A nanobody against the regulatory protein Spx

The nanobody covers a surface of the regulatory protein Spx, from Bacillota, where the two ends of the target chain lie close together. Hydrophobic side chains from the strands and the C-terminal helix form its middle. Around them, loops and helix ends expose backbone groups available for hydrogen bonding. Every structure and outcome described here is computed rather than measured.

Target sequence: MNFLFVEYPKCSTCQKAKKWLDAHGVSYDSRSIVEQNPSAAELKEWVARSGLPLKRFFNTSGRKYQALGLKDRLPQMSEAEQLELLATDGMLVKRPLLVGSGLVLAGFREKEWEAALEG

Starting nanobody sequence: EVQLVESGGGLVQAGGSLRLSCAASGSPYESINKRWYRQAPGKQRELVASIRFNGRIEYVDSVKGRFTISRDNAENTLYLQMNSLKPEDTAVYYCWDFIYYGGRQEYWGQGTQVTVSS

This is the structural model for those sequences.
């Protein structure tokens, strides 16, 4: 099984996740979340695979998220509108993402990643 | 719906061999981990062998060197080759499949009986 690892290379959390993947023998291809940002269609599919709420895919600690006031705006937006918003700028998207056959994980949470890949 | 169907069990004399199969259907997603378990009468179900998405294989000590787990991804089938069988290998053997789709999803087969006579 080969995974897609969507990352911002300068992010320390992404670097930690990459080391974790290597230590656990996970095969993956890297993709820049900024230079090759996810499309709305990709995000729709990935949210569905993840079983996570769409808000988990927002980079809530990011400057652009805060500058756009998204904490107060997201509840007023449809799911389709939120997906289109995420697709406008990879810096709005939570990183890293790990994307597999039916598996999608958003943000590096070691216990969550262990539960998903060790089972 | 994921369905697992074991086959290949039966009665065999000690020292003999059996090959168990587990055909999986109904899942569009690749398995994260596949396992064989067994349960002898009056005992708890125990892990026998596992094979993970990255090819890592583990066996319980009592079967090492005698049993071999393998899979055929094209046929979505899991195998257990059991050689040098002993009466203590007598059990119902279950296949187990783990996929991750919106969370952890585990599936069990109905089991196949293996009986090893002395």
């Amino acid at each position: 099984m080969n995974f897609l690892f969507v990352e911002y290379p300068k992010c320390s959390t992404c670097q930690k996740a990459k080391k974790w993947l290597d230590a656990h023998g996970v095969s993956y291809d890297s993709r820049s979340i900024v230079e090759q940002n996810p499309s709305a269609a990709e995000l729709k599919e990935w949210v569905a695979r993840s079983g996570l709420p769409l808000k988990r895919f927002f980079n809530t600690s990011g400057r652009k998220y805060q500058a756009l006031g998204l904490k107060d705006r997201l509840p007023q937006m449809s799911e389709a509108e939120q997906l289109e918003l995420l697709a406008t700028d990879g810096m709005l998207v939570k990183r890293p993402l790990l994307v597999g056959s039916g598996l999608v994980l958003a943000g590096f949470r070691e216990k969550e990643w262990e539960a998903a890949l060790e089972g | 719906e994921v369905q697992l169907v074991e086959s290949g069990g039966g009665l065999v004399q000690a020292g003999g061999s059996l090959r168990l199969s587990c055909a999986a259907s109904g899942s569009p997603y690749e398995s994260i981990n596949k396992r064989w378990y067994r349960q002898a009468p009056g005992k708890q179900r125990e892990l026998v062998a596992s094979i993970r998405f990255n090819g890592r294989i583990e066996y319980v000590d009592s079967v090492k060197g005698r049993f071999t787990i393998s899979r055929d991804n094209a046929e979505n089938t899991l195998y257990l080759q059991m050689n040098s069988l002993k009466p203590e290998d007598t059990a119902v053997y279950y296949c187990w499949d783990f996929i991750y789709y919106g969370g952890r999803q585990e599936y069990w087969g109905q089991g196949t009986q293996v009986t090893v006579s002395s």

Residues are numbered sequentially along each chain, not by an antibody scheme. In the starting model, the binder's CDR1 lies against target Met1, Ser101 and Gly102, and its CDR2 presents Phe53 to target Met1, Phe3, Val26 and Leu117. In CDR3, binder Tyr100 rests on target Leu103, Leu105 and Ala116. Each mutant is made from and compared with the parent sequence, meaning the best design up to that point.

The swap p.Tyr101Arg, in CDR3, is favored by the calculation. The tyrosine lies against target Arg49 and Gly102. Arginine keeps the Arg49 contact, reaches target Gly51 and donates a hydrogen bond to the backbone of target Ala48. A long, positively charged donor suits the exposed carbonyls at the end of a helix, which plausibly explains the gain, although binder Asn54 loses its bond to target His24. Arg101 is carried forward.

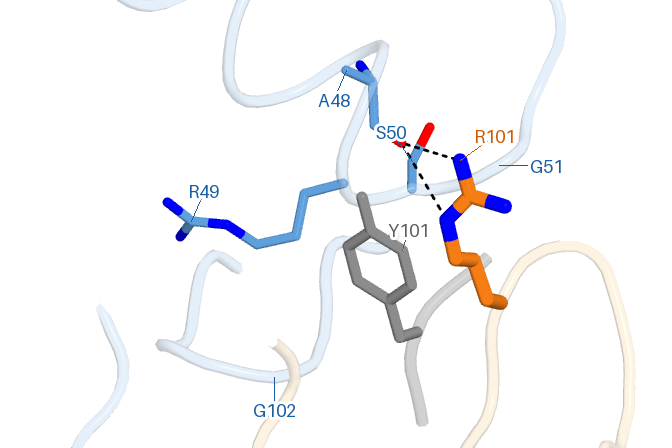
The swap p.Tyr101Arg, with the old side chain in gray, the new one in orange, and target residues including Ala48, Arg49 and Gly51 in blue. The close-ups each come from a single predicted structure, whose polar contacts are dashed; the text counts only contacts that most of the models share.

The mutant combining p.Asn33Arg in CDR1 with p.Phe53Tyr in CDR2 is also favored. Binder Asn33 only grazes target Gly119, whereas arginine is long enough to hydrogen-bond to the backbone of target Glu118 and Gly119. Binder Tyr53 retains the main-chain hydrogen bond with target Met1 and the contacts with Phe3 and Leu117, while leaving Val26. The new bonds at the target's C-terminus are an attractive explanation, but the swaps are not tested separately. Both enter the parent sequence.

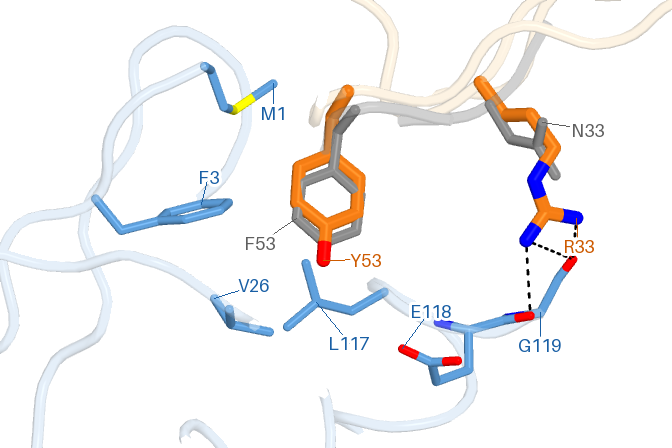
The swaps p.Asn33Arg and p.Phe53Tyr, with target Met1, Phe3, Leu117, Glu118 and Gly119.

Together, the CDR1 swaps p.Tyr29Phe, p.Ile32Phe and p.Arg33Leu are strongly disfavored. Binder Phe32 reaches more hydrophobic surface than isoleucine, adding target Phe3 and Leu117. However, Phe29 lets go of target Arg49, and the Leu33 side chain cannot hydrogen-bond to the target's C-terminus. Binder Tyr53 also loses target Phe3 and its bond with Met1, perhaps because the new ring at position 32 competes for the same space.

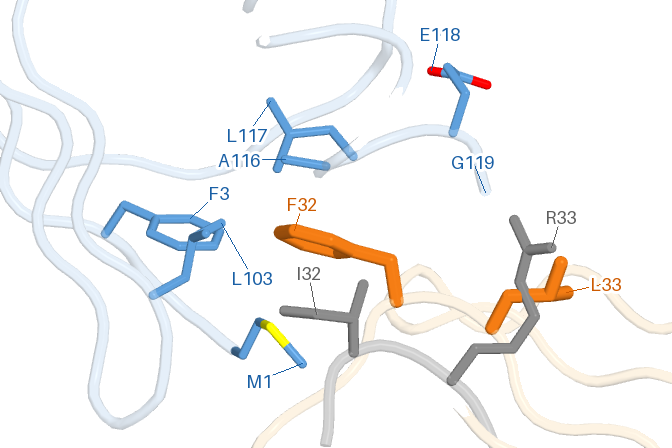
The swaps p.Ile32Phe and p.Arg33Leu, with target Met1, Phe3, Leu103 and Leu117 through Gly119.

Pairing p.Tyr29Asn in CDR1 with p.Arg52Gln in CDR2 gives a mutant that the calculation heavily disfavors. In the parent sequence, Tyr29 leans on target Arg49 and Arg52 hydrogen-bonds to the backbone of target Leu117. Neither replacement keeps a stable contact. The amides are probably too short to span these gaps, though the share of each in the loss is unknown.

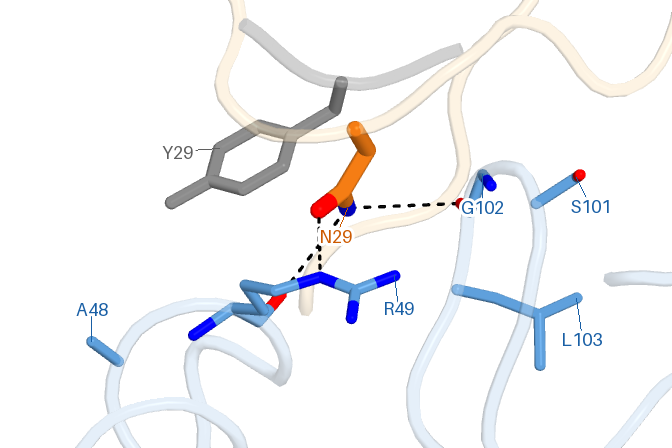
The swap p.Tyr29Asn, with target Ala48, Arg49, Ser101 and Gly102.

The mutant carrying p.Glu30Tyr in CDR1 and p.Tyr100Phe in CDR3 is strongly disfavored. Binder Glu30 touches target Met1 and hydrogen-bonds to Ser101, while binder Tyr100 sits among target Leu103, Leu105, Glu112, Ala115 and Ala116. The mutant cannot be placed reliably on the target, so its contacts are unknown. Added bulk at position 30, the missing hydroxyl at position 100, or both could be responsible.

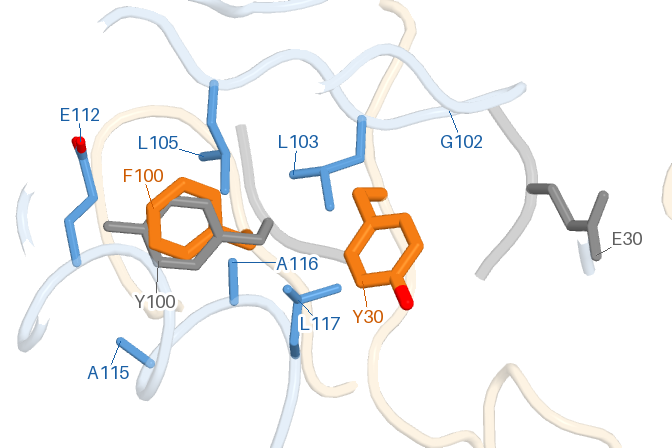
The swaps p.Glu30Tyr and p.Tyr100Phe, with target Leu103, Leu105, Glu112 and Ala116.

On its own, p.Arg101Leu is disfavored by a wide margin. Leucine finds contacts with target Arg49, Gly102, Leu103 and Val104, but gives up the hydrogen bond to Ala48. Binder Arg33 and Arg52 also lose their bonds to target Gly119 and Leu117, respectively. Since both tyrosine and leucine trail arginine, this site seems to reward a donor that reaches the helix end more than it rewards nonpolar contact.

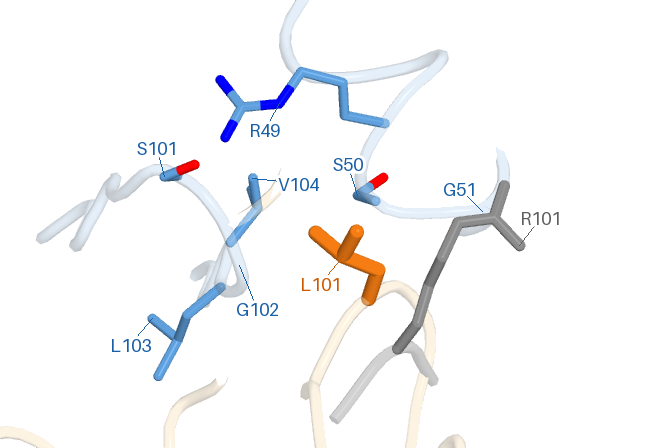
The swap p.Arg101Leu, with target Arg49, Gly51, Gly102, Leu103 and Val104.

With p.Ile32Val and p.Tyr100His, the design is strongly disfavored. Both swaps shrink side chains facing the hydrophobic middle of the site. Valine loses the isoleucine's contacts with target Met1 and Leu103 and merely brushes Ala116. Histidine keeps target Leu103 and Ala116 but no longer covers Leu105, Glu112 or Ala115. Poorer filling of this surface is the likely cause, and either swap may contribute.

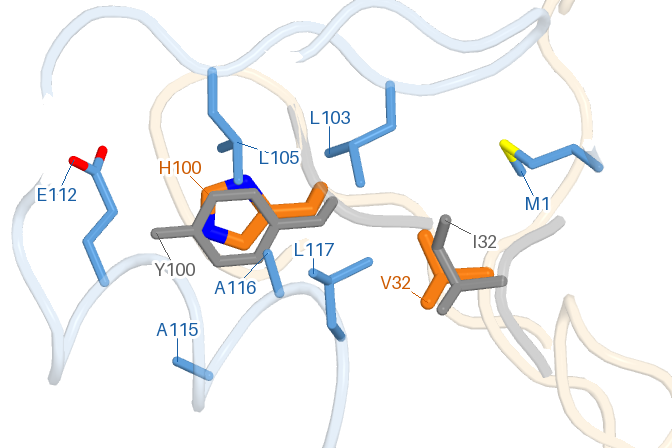
The swaps p.Ile32Val and p.Tyr100His, with target Met1, Leu103, Leu105 and Ala116.

The combination of p.Tyr29His, p.Arg33Leu and p.Phe98Lys is heavily disfavored by the calculation. In CDR3, binder Lys98 forms hydrogen bonds to the backbone of target Ala115 and Gly119, where phenylalanine makes only marginal contact with the target. Against this, binder His29 leaves target Arg49, and Leu33 forfeits the arginine's bonds to target Glu118 and Gly119. In this combination, a new donor nearby apparently does not make up for those losses.

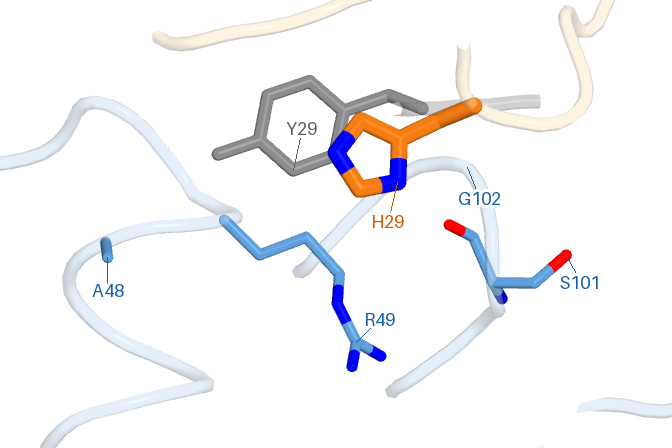
The swap p.Tyr29His, with target Ala48, Arg49, Ser101 and Gly102.

The single swap p.Tyr100Val is strongly disfavored. No dependable model of the complex emerges, so only the old contacts can guide an explanation. Tyrosine spans the surface between the target's strand residues Leu103 and Leu105 and its C-terminal helix, which a short, branched valine presumably cannot do. Here the loss can be assigned to binder position 100 alone.

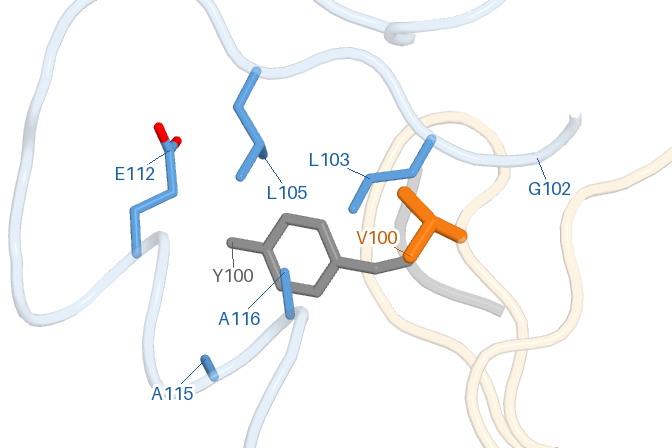
The swap p.Tyr100Val laid onto the pose of the parent sequence, with target Leu103, Leu105, Glu112, Ala115 and Ala116.

In CDR2, p.Tyr53His is disfavored by a large margin. Histidine lies against target Met1, Phe3 and Leu117, but the main-chain hydrogen bond with Met1 is gone. Other contacts shift both ways: binder Tyr29 and Arg52 gain bonds to the target backbone, while Arg33 loses its bond to target Gly119 and Tyr100 leaves target Glu112. The smaller, more polar ring may seat the loop less well than phenylalanine or tyrosine, both of which can support the Met1 bond.

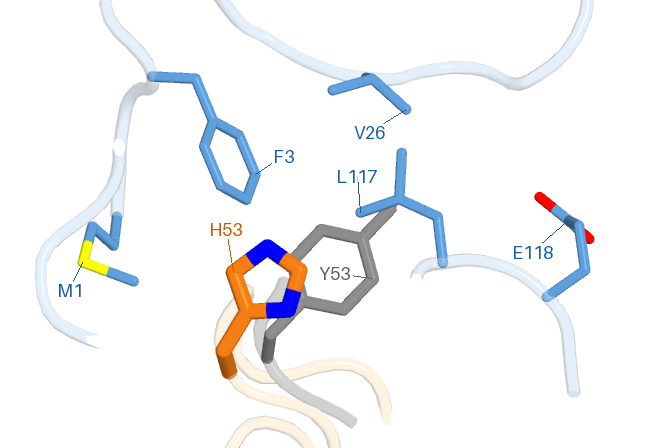
The swap p.Tyr53His, with target Met1, Phe3, Val26 and Leu117.

The mutant with p.Glu30Pro, p.Ile32Leu and p.Arg52Lys is favored by the calculation. Binder Pro30 gives up the hydrogen bond to target Ser101 and instead nestles against Met1, Ser101 and Gly102. Binder Leu32 keeps target Met1 and Leu103 and adds Ala116. Binder Lys52 loses the bond to target Leu117 and only skims the surface, while binder Arg33 gains a bond to the backbone of target Ala115. A better fit of CDR1 is a reasonable inference, though no swap is isolated. All three pass into the parent sequence.

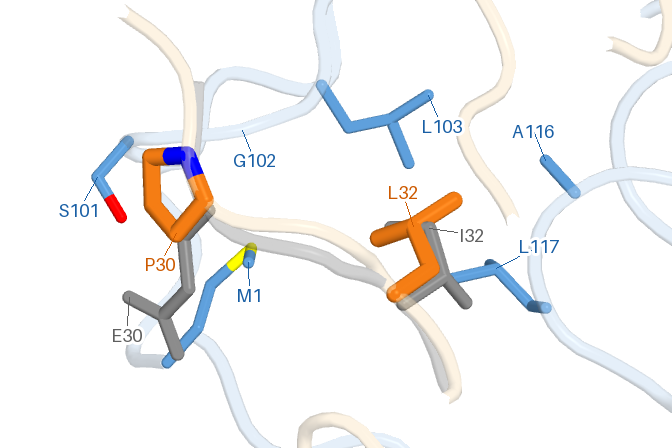
The swaps p.Glu30Pro and p.Ile32Leu, with target Met1, Ser101, Gly102, Leu103 and Ala116.

The swaps p.Lys34Arg in CDR1 and p.Gln105His in CDR3 are strongly disfavored as a pair. Neither position holds a lasting contact with the target before or after the change. Binder Pro30 loses its contact with target Met1, and binder Tyr53 its main-chain bond to the same residue. An indirect effect on loop shape is possible, but the contacts do not show how it would arise.

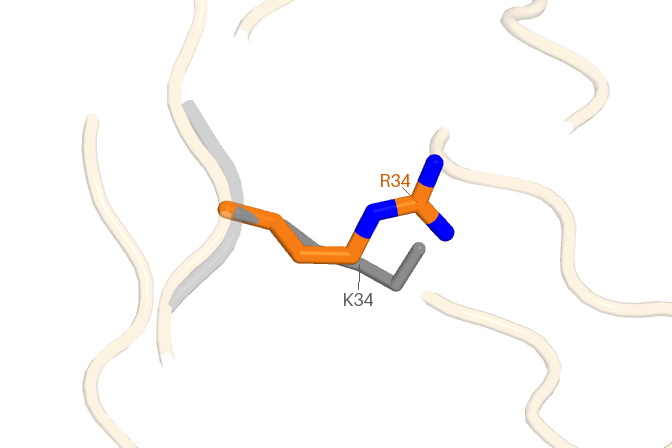
The swap p.Lys34Arg, with no target residue close enough to be drawn.

When p.Pro30Thr accompanies p.Arg33Ser, the calculation heavily disfavors the result. Threonine retains only target Gly102 from the proline's contacts. Serine hydrogen-bonds to the backbone of target Leu117 and Glu118, but lacks the arginine's reach to Ala115, Ala116 and Gly119. Binder Lys52 gains a salt bridge with target Glu118, yet binder Tyr53 comes away from target Met1. The loops appear to shift at the expense of their hold on the target's N-terminus.

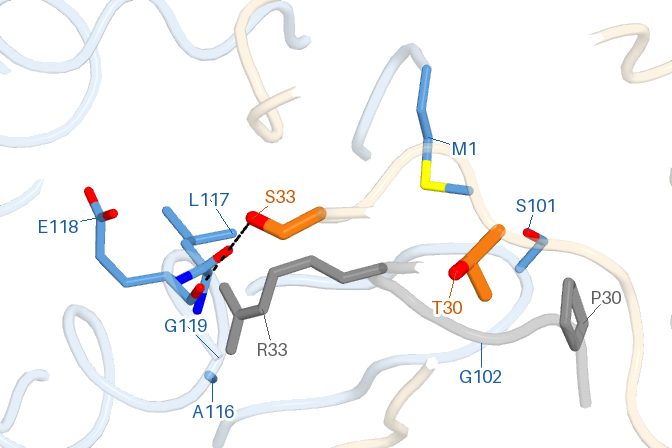
The swaps p.Pro30Thr and p.Arg33Ser, with target Met1, Gly102 and Ala116 through Gly119.

The mutant joining p.Tyr53Asn in CDR2 with p.Phe98Ala in CDR3 is strongly disfavored. In the parent sequence, Tyr53 covers target Met1, Phe3 and Leu117 and shares a main-chain bond with Met1, while binder Phe98 lightly touches target Ala115 and Ala116. Without the two rings, the calculation finds no trustworthy arrangement of the complex. Lost hydrophobic cover at position 53 would fit the histidine result, but Phe98 may also help to support the binder's loops.

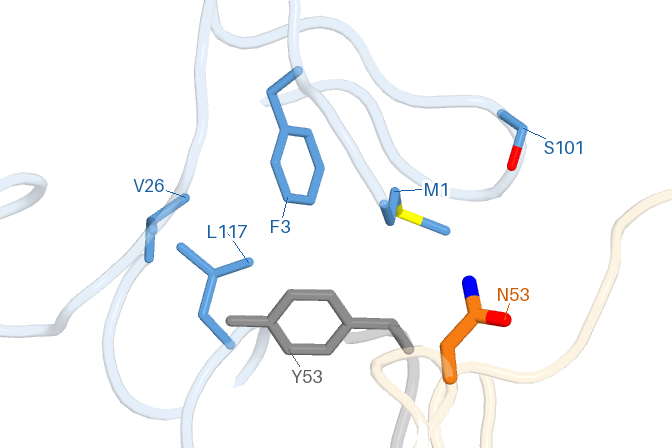
The swap p.Tyr53Asn, with target Met1, Phe3, Val26 and Leu117.

The reversion p.Pro30Glu is about neutral in the calculation. Glutamate keeps the contact with target Met1 and restores the hydrogen bond to Ser101, in place of the proline's packing against Ser101 and Gly102. The two arrangements seem interchangeable, which suggests that the earlier three-swap gain owes more to binder Leu32, Lys52 or both. The parent sequence keeps Pro30.

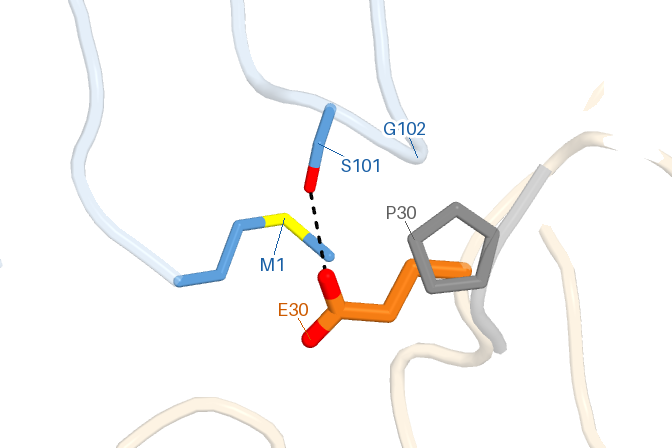
The swap p.Pro30Glu, with target Met1, Ser101 and Gly102.

Combining p.Ser31Pro in CDR1 with p.Ile99Tyr in CDR3 is favored by the calculation. Binder position 31 only brushes target Met1 with either side chain, and position 99 has no persistent target contact before or after. Binder Tyr100 even loses its contact with target Leu103, so the contacts do not explain the gain. The swaps may steady the loops from within, and both are kept.

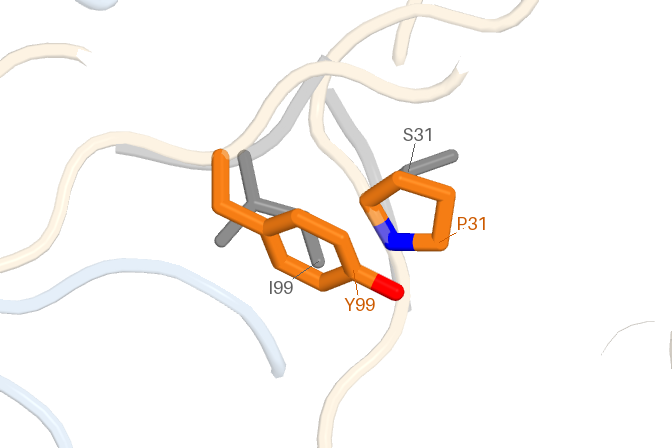
The swaps p.Ser31Pro and p.Ile99Tyr, with no target residue close enough to be drawn.

This last mutant is the best design overall. The calculation favors it over the starting nanobody by a wide margin and predicts its interface with confidence.

Final nanobody sequence: EVQLVESGGGLVQAGGSLRLSCAASGSPYPPLRKRWYRQAPGKQRELVASIKYNGRIEYVDSVKGRFTISRDNAENTLYLQMNSLKPEDTAVYYCWDFYYRGGRQEYWGQGTQVTVSS

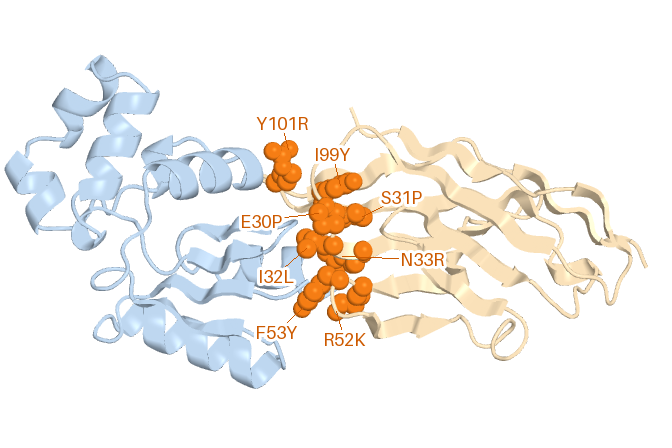
The whole final complex, with the target in pale blue, the binder in pale orange, and the side chains that differ from the start as orange spheres.

Across the hydrophobic middle of this target surface, the predictions favor two large aromatic side chains. Binder Tyr53 covers target Met1, Phe3 and Leu117 and keeps a main-chain bond with Met1, while binder Tyr100 lies between target Leu105 and the C-terminal helix. Shrinking either one, to His53 or Val100, is enough for a large predicted loss. Beside them, binder position 32 appears to suit leucine or isoleucine against target Met1 and Leu103, although valine and phenylalanine are tried only alongside other swaps.

At the rim, the predictions favor long, positively charged donors that reach the target's backbone: binder Arg101 at target Ala48 and Arg49 and, on evidence from combined swaps, binder Arg33 at the target's C-terminus. The favored designs also keep Tyr29 against target Arg49 and a basic residue at binder position 52, and they accept proline or glutamate at position 30. The changes to avoid are those that shrink the central rings, replace the rim arginines with short or nonpolar side chains, or pull CDR2 away from target Met1.